# Reshaping a minibinder against a DUF3291 protein

The target is a DUF3291 domain-containing protein from Chloroflexota: MAKVVLYTFAIFKEPRDSESNKEFHDRNPFVYVSAENTPGFGDRAGLSWKRNHADRNDDWGDRDVSPRFLTTGNHRDTAATLSVWDDVESVYAFTYAGFHAEVLKKRYDWFVKGDWPAYVSWWIPDDEIPTRAEGSIRLEHLHDNGPTAHAFDFKKPFDAQGQPLTMDREKIKHHAEIVRSHMRPGSD

The starting binder has 68 residues: MTLEEMLRILEEMVIARAKRRAREAGNPNPENVELTPDDIEWFLRYYKLVIRAHNNGSSSSSDYAFLI

Structure prediction before any mutation:
Amino acid sequence: MAKVVLYTFAIFKEPRDSESNKEFHDRNPFVYVSAENTPGFGDRAGLSWKRNHADRNDDWGDRDVSPRFLTTGNHRDTAATLSVWDDVESVYAFTYAGFHAEVLKKRYDWFVKGDWPAYVSWWIPDDEIPTRAEGSIRLEHLHDNGPTAHAFDFKKPFDAQGQPLTMDREKIKHHAEIVRSHMRPGSD
Amino acid sequence: MTLEEMLRILEEMVIARAKRRAREAGNPNPENVELTPDDIEWFLRYYKLVIRAHNNGSSSSSDYAFLI
């Protein structure tokens, strides 16, 4: 069974540790918690290292690789994620609800508004682990070619067989309700 | 957000996570669920991340929030 990858990429307007970025850094852990508690979440880069490693690299590849859109070459000034999900509907619902939706509303307080895409998705076999280098290449491909089965966004998604996907709106609705509840955890 | 607010939300999330797991397993009294060692490990992992993020902004990793 195949799974869908999400790679995201942004460049901080100010150095990472600037006071102007403090609100982003305060909100960021809850976005990760929300992803992990979203139905259809599989795994993400950086999750296993938090238990027992100082190693910058993990099974998800070299951390010091970015799309060509990083003109300064300074990887410390980027925010990038890499995650795998059961399907496009699951990651879509996570992306546009709850804690992540709040971060999205304010993203240009912290990040450069570029003329390049901020995220890309593609399908992989269930037993594979994607890499940050691959994410960079797929993001560039999306920029250079528009959405294809090889690299797509949520405006023109594809299924695991490489065909255009019509997303299941009822599945998205049910998943999004769960994701929104992450901001109100005690009310069940 | 203050650090106190952030940690309160995290505590509420670990408890809600345990209650949801209990309800899905058919527990007749999910409001009284006890946290498992796995729940405590989950909490401590994010507790450390929240503290580092609040105090340092970038203390442990280049892995950051999903952005679209």

The binder lays two helices against a helical stretch of the target, where nonpolar Pro29, Phe30 and Val33 sit between acidic Asp26 and Glu36. Its C-terminal tail reaches toward the target's Tyr32, Arg63 and Leu104. All structures and binding effects here are computed, and would take experiments to confirm.

## 1. L49M and I68F

The binder's Leu49, in helix 2, rests on target Pro29, and its terminal Ile68 on target Leu104. The pair of mutations is predicted to be binding-neutral, so the starting design remains the current lead.

Met49 and Phe68 keep those contacts, and the ring adds target Thr8. Both sites seem to tolerate another hydrophobic side chain.

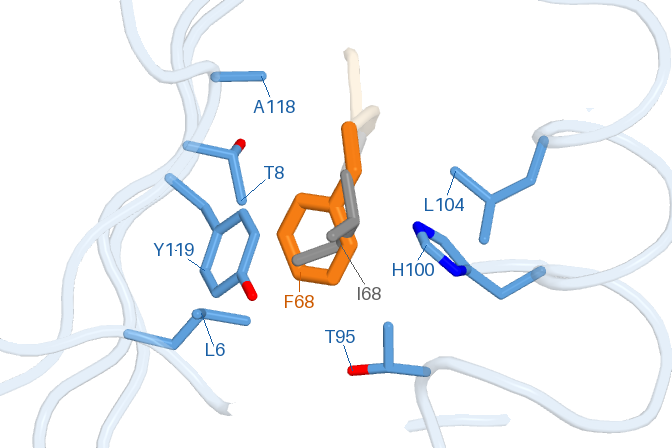
I68F near target Thr8 and Leu104, with the old side chain gray, the new one orange and target residues blue. Throughout, dashed lines are the polar contacts of just the one model drawn; the text goes by what most predictions agree on, which may be fewer bonds.

## 2. D63A and I68H

In the binder's tail, Asp63 forms a salt bridge with target Arg63, while Ile68 touches target Leu104. The forecast: no real change in binding, and the current lead stays.

The pose shifts, Ala63 finds no lasting partner, and His68 hydrogen-bonds to target Tyr32. Either the salt bridge is worth little or the new contacts offset its loss.

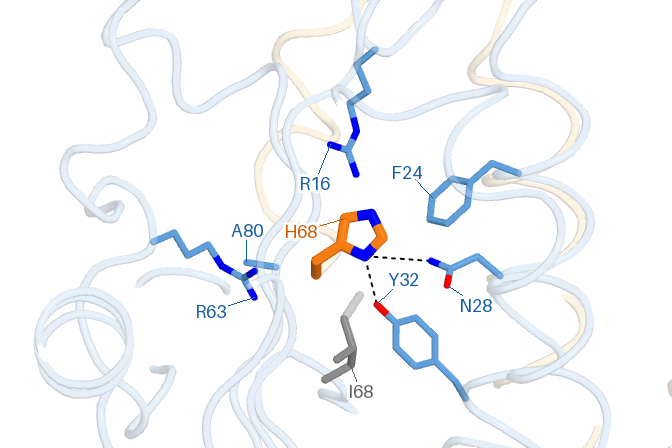
I68H near target Tyr32, with the old binder superposed on the new pose.

## 3. M1I, Y46F and Y64H

The binder's Met1 touches target Phe30, and its Tyr64 makes a backbone hydrogen bond to target Tyr32. Tyr46, in helix 2, lies against the target's Tyr32, Val33 and Glu36 and hydrogen-bonds to Glu36 and Arg44. Should these mutations be adopted, the target is expected to be held more weakly, so they are dropped.

No reliable pose emerges. Phenylalanine lacks the hydroxyl for Tyr46's hydrogen bonds, a plausible cause, though the other mutations may contribute.

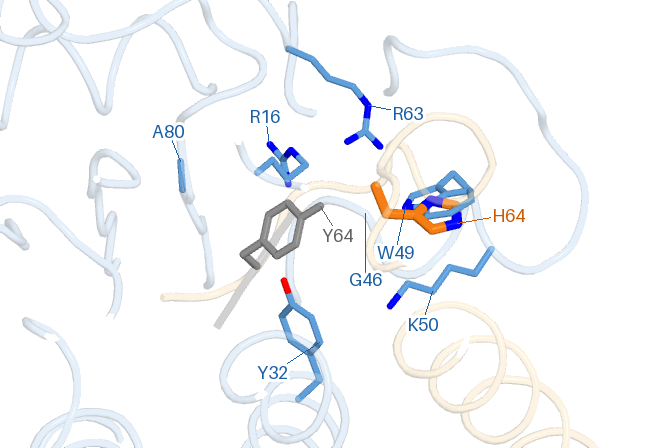
Y64H near target Tyr32 and Arg63, with the mutant superposed on the earlier pose.

## 4. R23K and D63I

Both positions make salt bridges: binder Arg23, in helix 1, with target Asp188, and binder Asp63 with target Arg63. This mutant is computed to be about neutral for binding and is not kept.

Lys23 has no consistent contact, and Ile63 only grazes target Asp55. Both bridges appear dispensable, perhaps because water competes well for such charges.

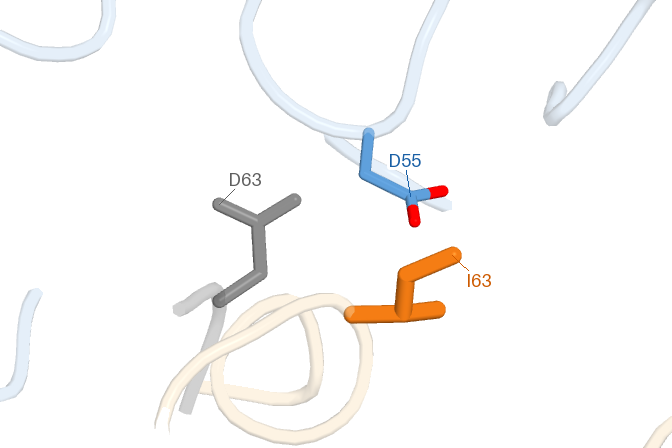
D63I near target Asp55, with the old binder superposed on the new pose.

## 5. G57Y and F66W

Binder Gly57, just past helix 2, hydrogen-bonds through its backbone to target His25. In the tail, Phe66 nestles among the target's Tyr32, Thr81, Phe94 and His100. The prediction: a worse binder, leaving the current lead in place.

The mutant cannot be placed with confidence. Glycine may allow a turn that tyrosine strains, or tryptophan may be too bulky for its site.

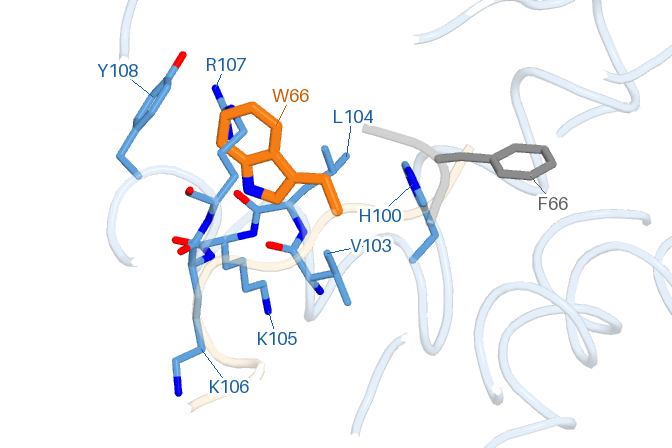
F66W near target His100 and Leu104, with the mutant superposed on the earlier pose.

## 6. R17H, H54Q and S58L

Binder Arg17, in helix 1, leans on target Asn37, and the loop residue Ser58 on target Arg16. His54, in helix 2, hydrogen-bonds to target Asp26 and makes a backbone hydrogen bond with target Lys22. With these mutations, the modelled hold on the target is far weaker, and none is retained.

There is no trustworthy pose to inspect. Disturbing His54's polar pairing is one candidate explanation among three simultaneous changes.

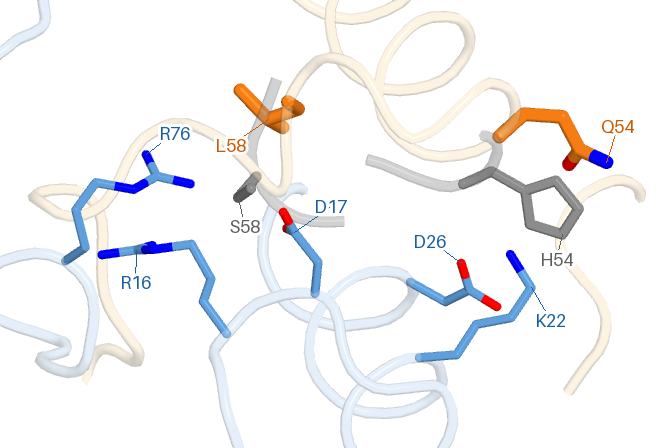
S58L and H54Q near target Arg16, Lys22 and Asp26, with the mutant superposed on the earlier pose.

## 7. A16Q and R45Y

Binder Ala16, in helix 1, brushes target Pro185, while Arg45, in helix 2, forms a salt bridge with target Glu36. The pair is a predicted gain for binding and gives the new current lead.

Gln16 merely skims target Gly186. Tyr45, however, hydrogen-bonds to the backbone of target Gly46 and lies against target Trp49, which the binder's Asp38 and Trp42 now also touch. This aromatic packing probably outweighs the lost bridge, although Tyr45 is not tested alone.

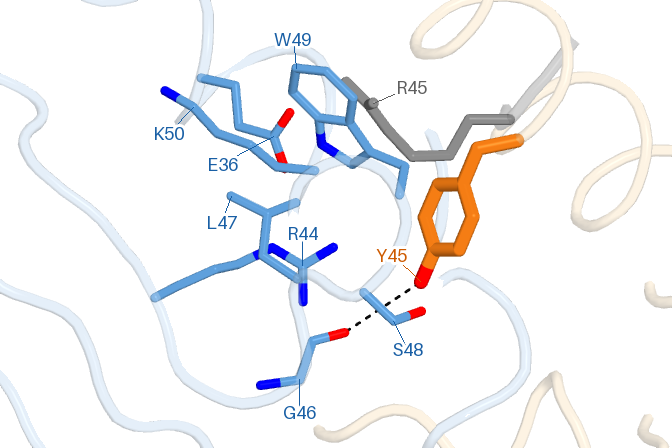
R45Y near target Glu36, Gly46 and Trp49.

## 8. W42M and A65E

Binder Trp42, in helix 2, spans the target's Val33 and Trp49 and hydrogen-bonds to its Glu36. Ala65, in the tail, lightly meets target Asn28, Tyr32 and Thr81. The computed result: weaker binding, so the current lead stands.

Met42 keeps only target Trp49. Glu65 gains salt bridges to target Arg63 and Arg132 and a backbone hydrogen bond to Tyr32, but these apparently cannot replace an indole that both packs and donates a hydrogen bond.

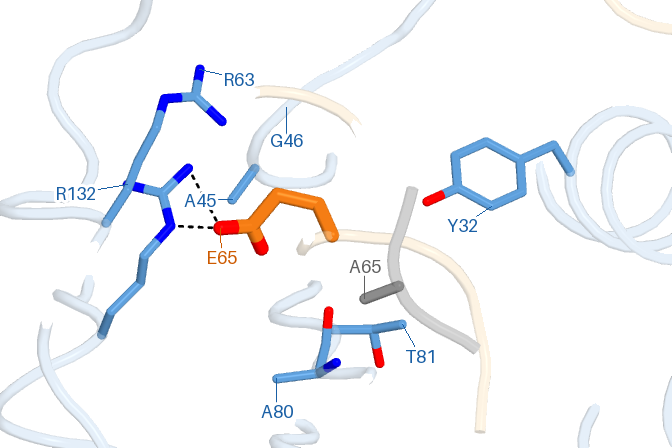
A65E near target Tyr32, Arg63 and Arg132.

## 9. I9W, R17N and S58Q

In helix 1, binder Ile9 sits on target Phe30 and Arg17 now touches target Trp49. Binder Ser58 skirts target Asp17, His25 and Arg76. Adopting these mutations is expected to loosen the grip on the target, and they are set aside.

Trp9 reaches the target's Phe30, Val33, Phe99 and Pro185 and hydrogen-bonds to its His182 backbone. Yet binder Val50 loses target Phe30, Asn17 scarcely reaches target Asn37, and Gln58 has no steady partner. The large ring may gain contacts at its neighbors' expense.

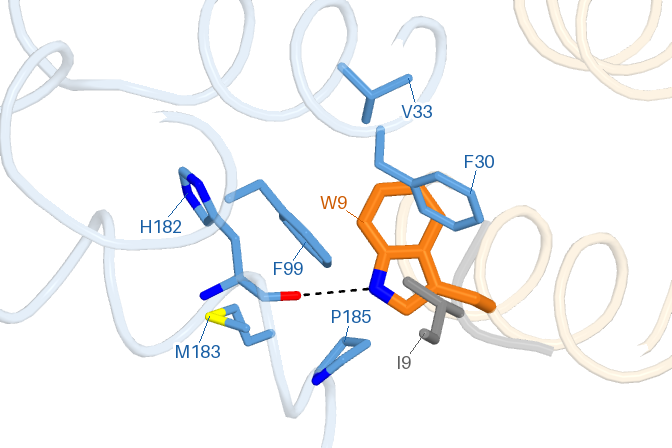
I9W near target Phe30, Val33, Phe99 and His182.

## 10. S59P and I68V

Binder Ser59, in the loop after helix 2, has no regular target contact, and Ile68 touches target Leu104. The modelled effect is a gain for binding, and both mutations enter the current lead.

Val68 settles against target Thr95 and Tyr119, with a backbone hydrogen bond to His100, while Pro59 only brushes target Arg16. Binder Ile9 also picks up target Phe99. Proline may steady the loop, or the smaller valine may seat the tail better.

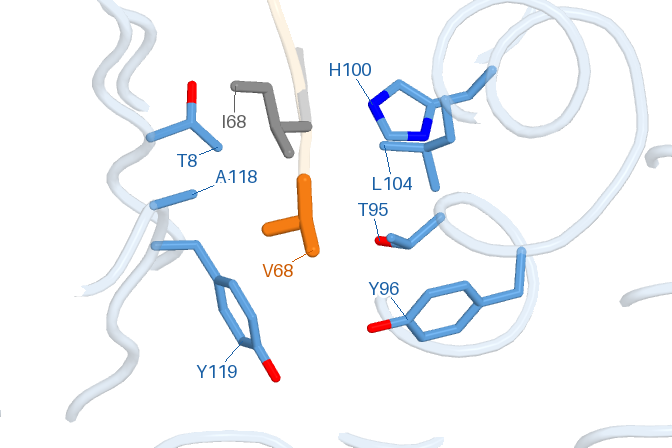
I68V near target Thr95, His100 and Tyr119.

## 11. Y45K, L49V and S58V

Binder Tyr45 now hydrogen-bonds to the target's Leu47 backbone and covers its Ser48 and Trp49. Binder Leu49 touches target Pro29, and Ser58 touches target Arg16 and His25. The prediction: a much worse binder, which is discarded.

The pose moves. Val58 adds target Asp17, but Lys45 hardly reaches target Glu36 and Val49 leaves target Pro29. The binder's Asp38 and Glu41 also lose target Trp49, suggesting that Tyr45's ring organizes this patch.

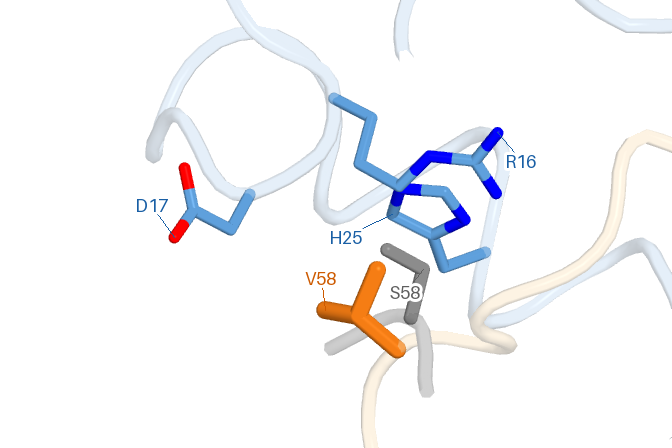
S58V near target Arg16, Asp17 and His25.

## 12. E12Y, A53I and F66Y

Binder Glu12, in helix 1, rests on target Pro185, and Ala53, in helix 2, just reaches target His25, Asp26 and Pro29. Phe66 now touches target Ala10 and Phe24, with a backbone hydrogen bond to Thr8. With these mutations the target is predicted to be held more tightly, and this mutant becomes the current lead.

In a shifted pose, Tyr12 lies along target His182 and Arg184 and hydrogen-bonds to the Ser181 backbone. Ile53 packs against target His25, and Tyr66 meets target Arg63 and makes a backbone hydrogen bond to Tyr32. Binder Met1 and Leu10 gain target Phe30. Fuller packing along both helices likely helps, but the credit cannot be divided.

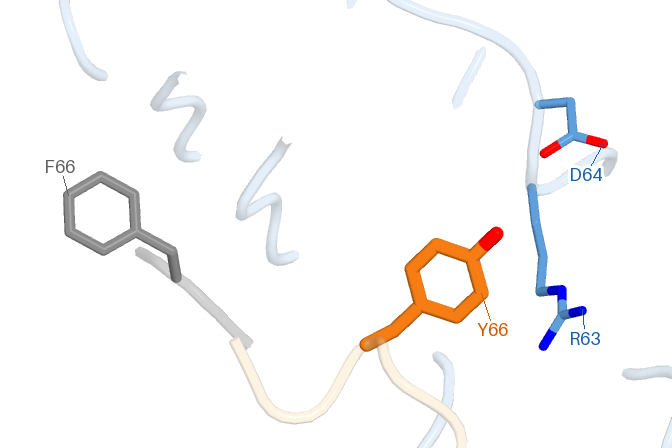
F66Y near target Arg63 and Asp64, with the old binder superposed on the new pose.

## 13. S58H and L67A

Binder Ser58 hydrogen-bonds to target Asp17 and touches His25. In the tail, Leu67 engages target Tyr32 through packing and a backbone hydrogen bond. The pair is a computed loss for binding and is not carried forward.

The pose changes, with His58 reaching target Tyr32 and Ala67 making only a backbone hydrogen bond to target His100. Binder Met13 loses target Asn37, and Asp38 loses target Trp49. The rearranged tail may be unsettling the helices.

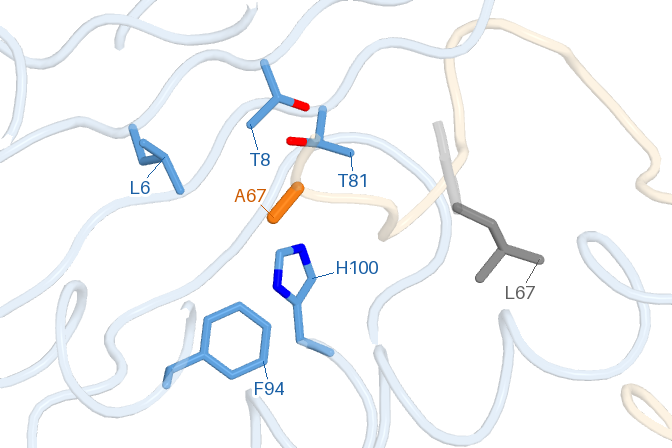
L67A near target Phe94 and His100, with the old binder superposed on the new pose.

## 14. Y46N and Y66F

Binder Tyr46 still packs across target Tyr32, Val33 and Glu36 and hydrogen-bonds to Glu36 and Arg44. Binder Tyr66 contacts target Tyr32 and Arg63. The expected result: far weaker binding, so the current lead is unchanged.

In an altered pose, Asn46 retains only target Val33, while Phe66 finds new packing around target Trp85 and Phe94. Earlier leads carried Phe66, so the shortened side chain at 46 is the likelier cause.

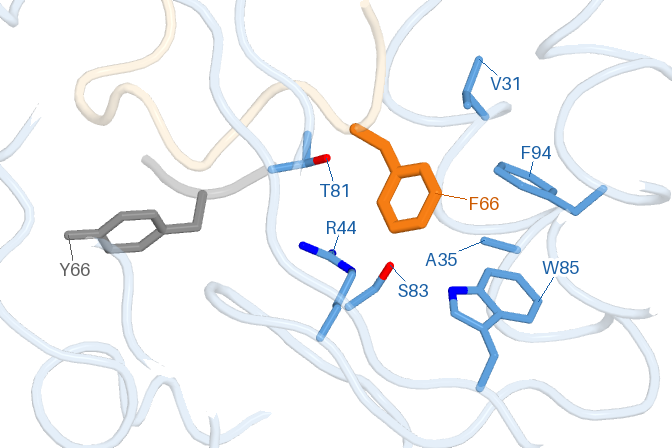
Y66F near target Thr81, Trp85 and Phe94, with the old binder superposed on the new pose.

## 15. Y46Q and Y64F

Binder Tyr46 starts from the same contacts, while Tyr64, in the tail, only grazes target Arg56 and Arg63. Should this pair be adopted, the modelled hold on the target weakens greatly, and it is left behind.

Gln46 keeps only target Val33, and Phe64 brushes target Arg16. As the pose shifts, helix 1 loses contacts with target Asp26, Asn37 and Phe99. A polar amide seems a poor substitute for tyrosine's ring and reach.

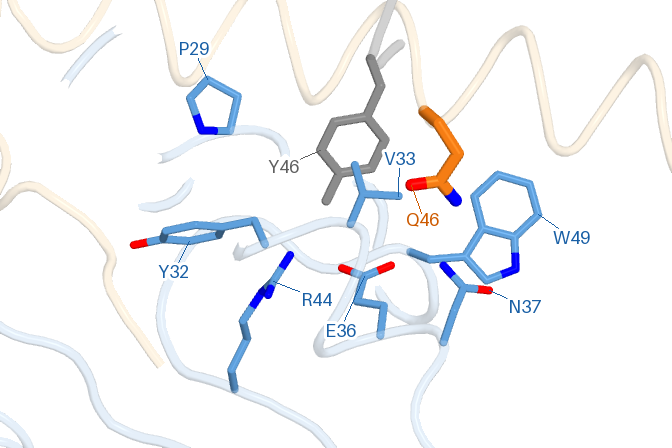
Y46Q near target Tyr32, Val33, Glu36 and Arg44.

## 16. L10Y and G57W

Binder Leu10, in helix 1, sits on target Phe30, and Gly57 lightly touches target Lys22 and His25. These mutations are predicted to be a large loss for binding and are not adopted.

Tyr10 adds target Val33, but Trp57 finds no stable contact. Binder Met6, Val50 and His54 lose contacts with target Asp26, Pro29 and Lys22, respectively. As with G57Y, an aromatic residue may distort the turn, though Tyr10 could also crowd the interface.

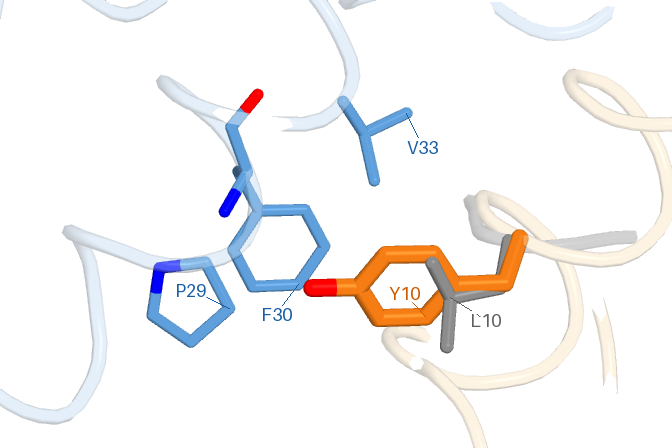
L10Y near target Pro29, Phe30 and Val33.

## 17. M1F and M13R

Binder Met1 touches target Phe30, and Met13, in helix 1, fits among target Val33, Asn37 and His182. The forecast: a worse binder, so the current lead is retained.

Phe1 moves to target Phe99, and Arg13 loses target Asn37 without gaining a salt bridge. Binder Met6 and His54 lose their links to target Asp26. An unpaired charge beside target Val33 may be costly.

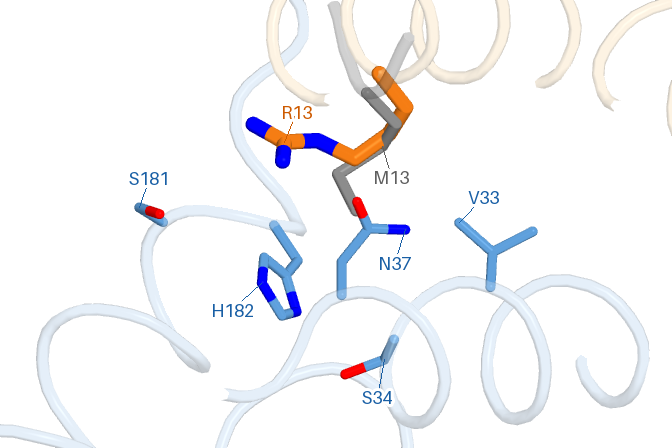
M13R near target Val33, Asn37 and His182.

## The final design

The best design is mutant 12, which carries E12Y, A16Q, R45Y, A53I, S59P, F66Y and I68V. It is predicted to bind far better than the start, with a confidently modelled interface.

Its sequence is: MTLEEMLRILEYMVIQRAKRRAREAGNPNPENVELTPDDIEWFLYYYKLVIRIHNNGSPSSSDYAYLV

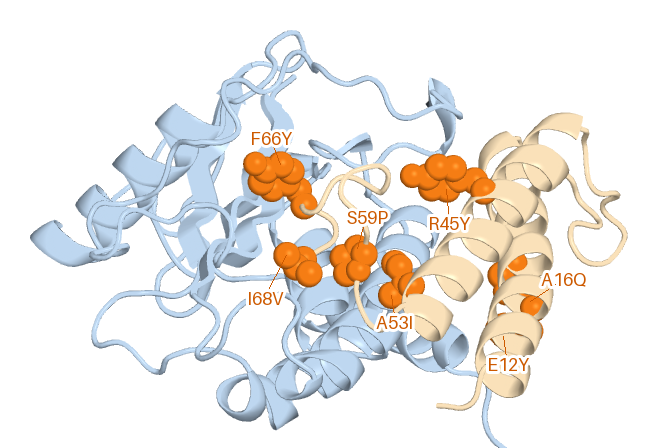
The final complex, with the target pale blue, the binder pale orange and side chains that differ from the start as orange spheres.

## What this target wants

The predictions favor hydrophobic cover for the target's Pro29, Phe30 and Val33, supplied by the binder's Met1, Met6, Ile9, Leu10, Met13 and Val50. Beside these, they favor aromatics that can also hydrogen-bond: binder Tyr46 at target Glu36 and Arg44, Trp42 at target Glu36 and Trp49, Tyr45 at target Trp49, and Tyr12 at target Ser181 and His182. At the end of helix 2, binder Ile53 covers target His25 and His54 pairs with target Asp26.

The following loop fares best with Gly57, Ser58 and Pro59. Tail contacts move between models, and the salt bridges from binder positions 23 and 63 look expendable.

The predictions argue against replacing binder Tyr46 or Trp42, enlarging positions 9, 10, 57 or 58, or putting a positive charge at 13 or 45. Since every mutant combines several changes, each of these single-position preferences remains an inference.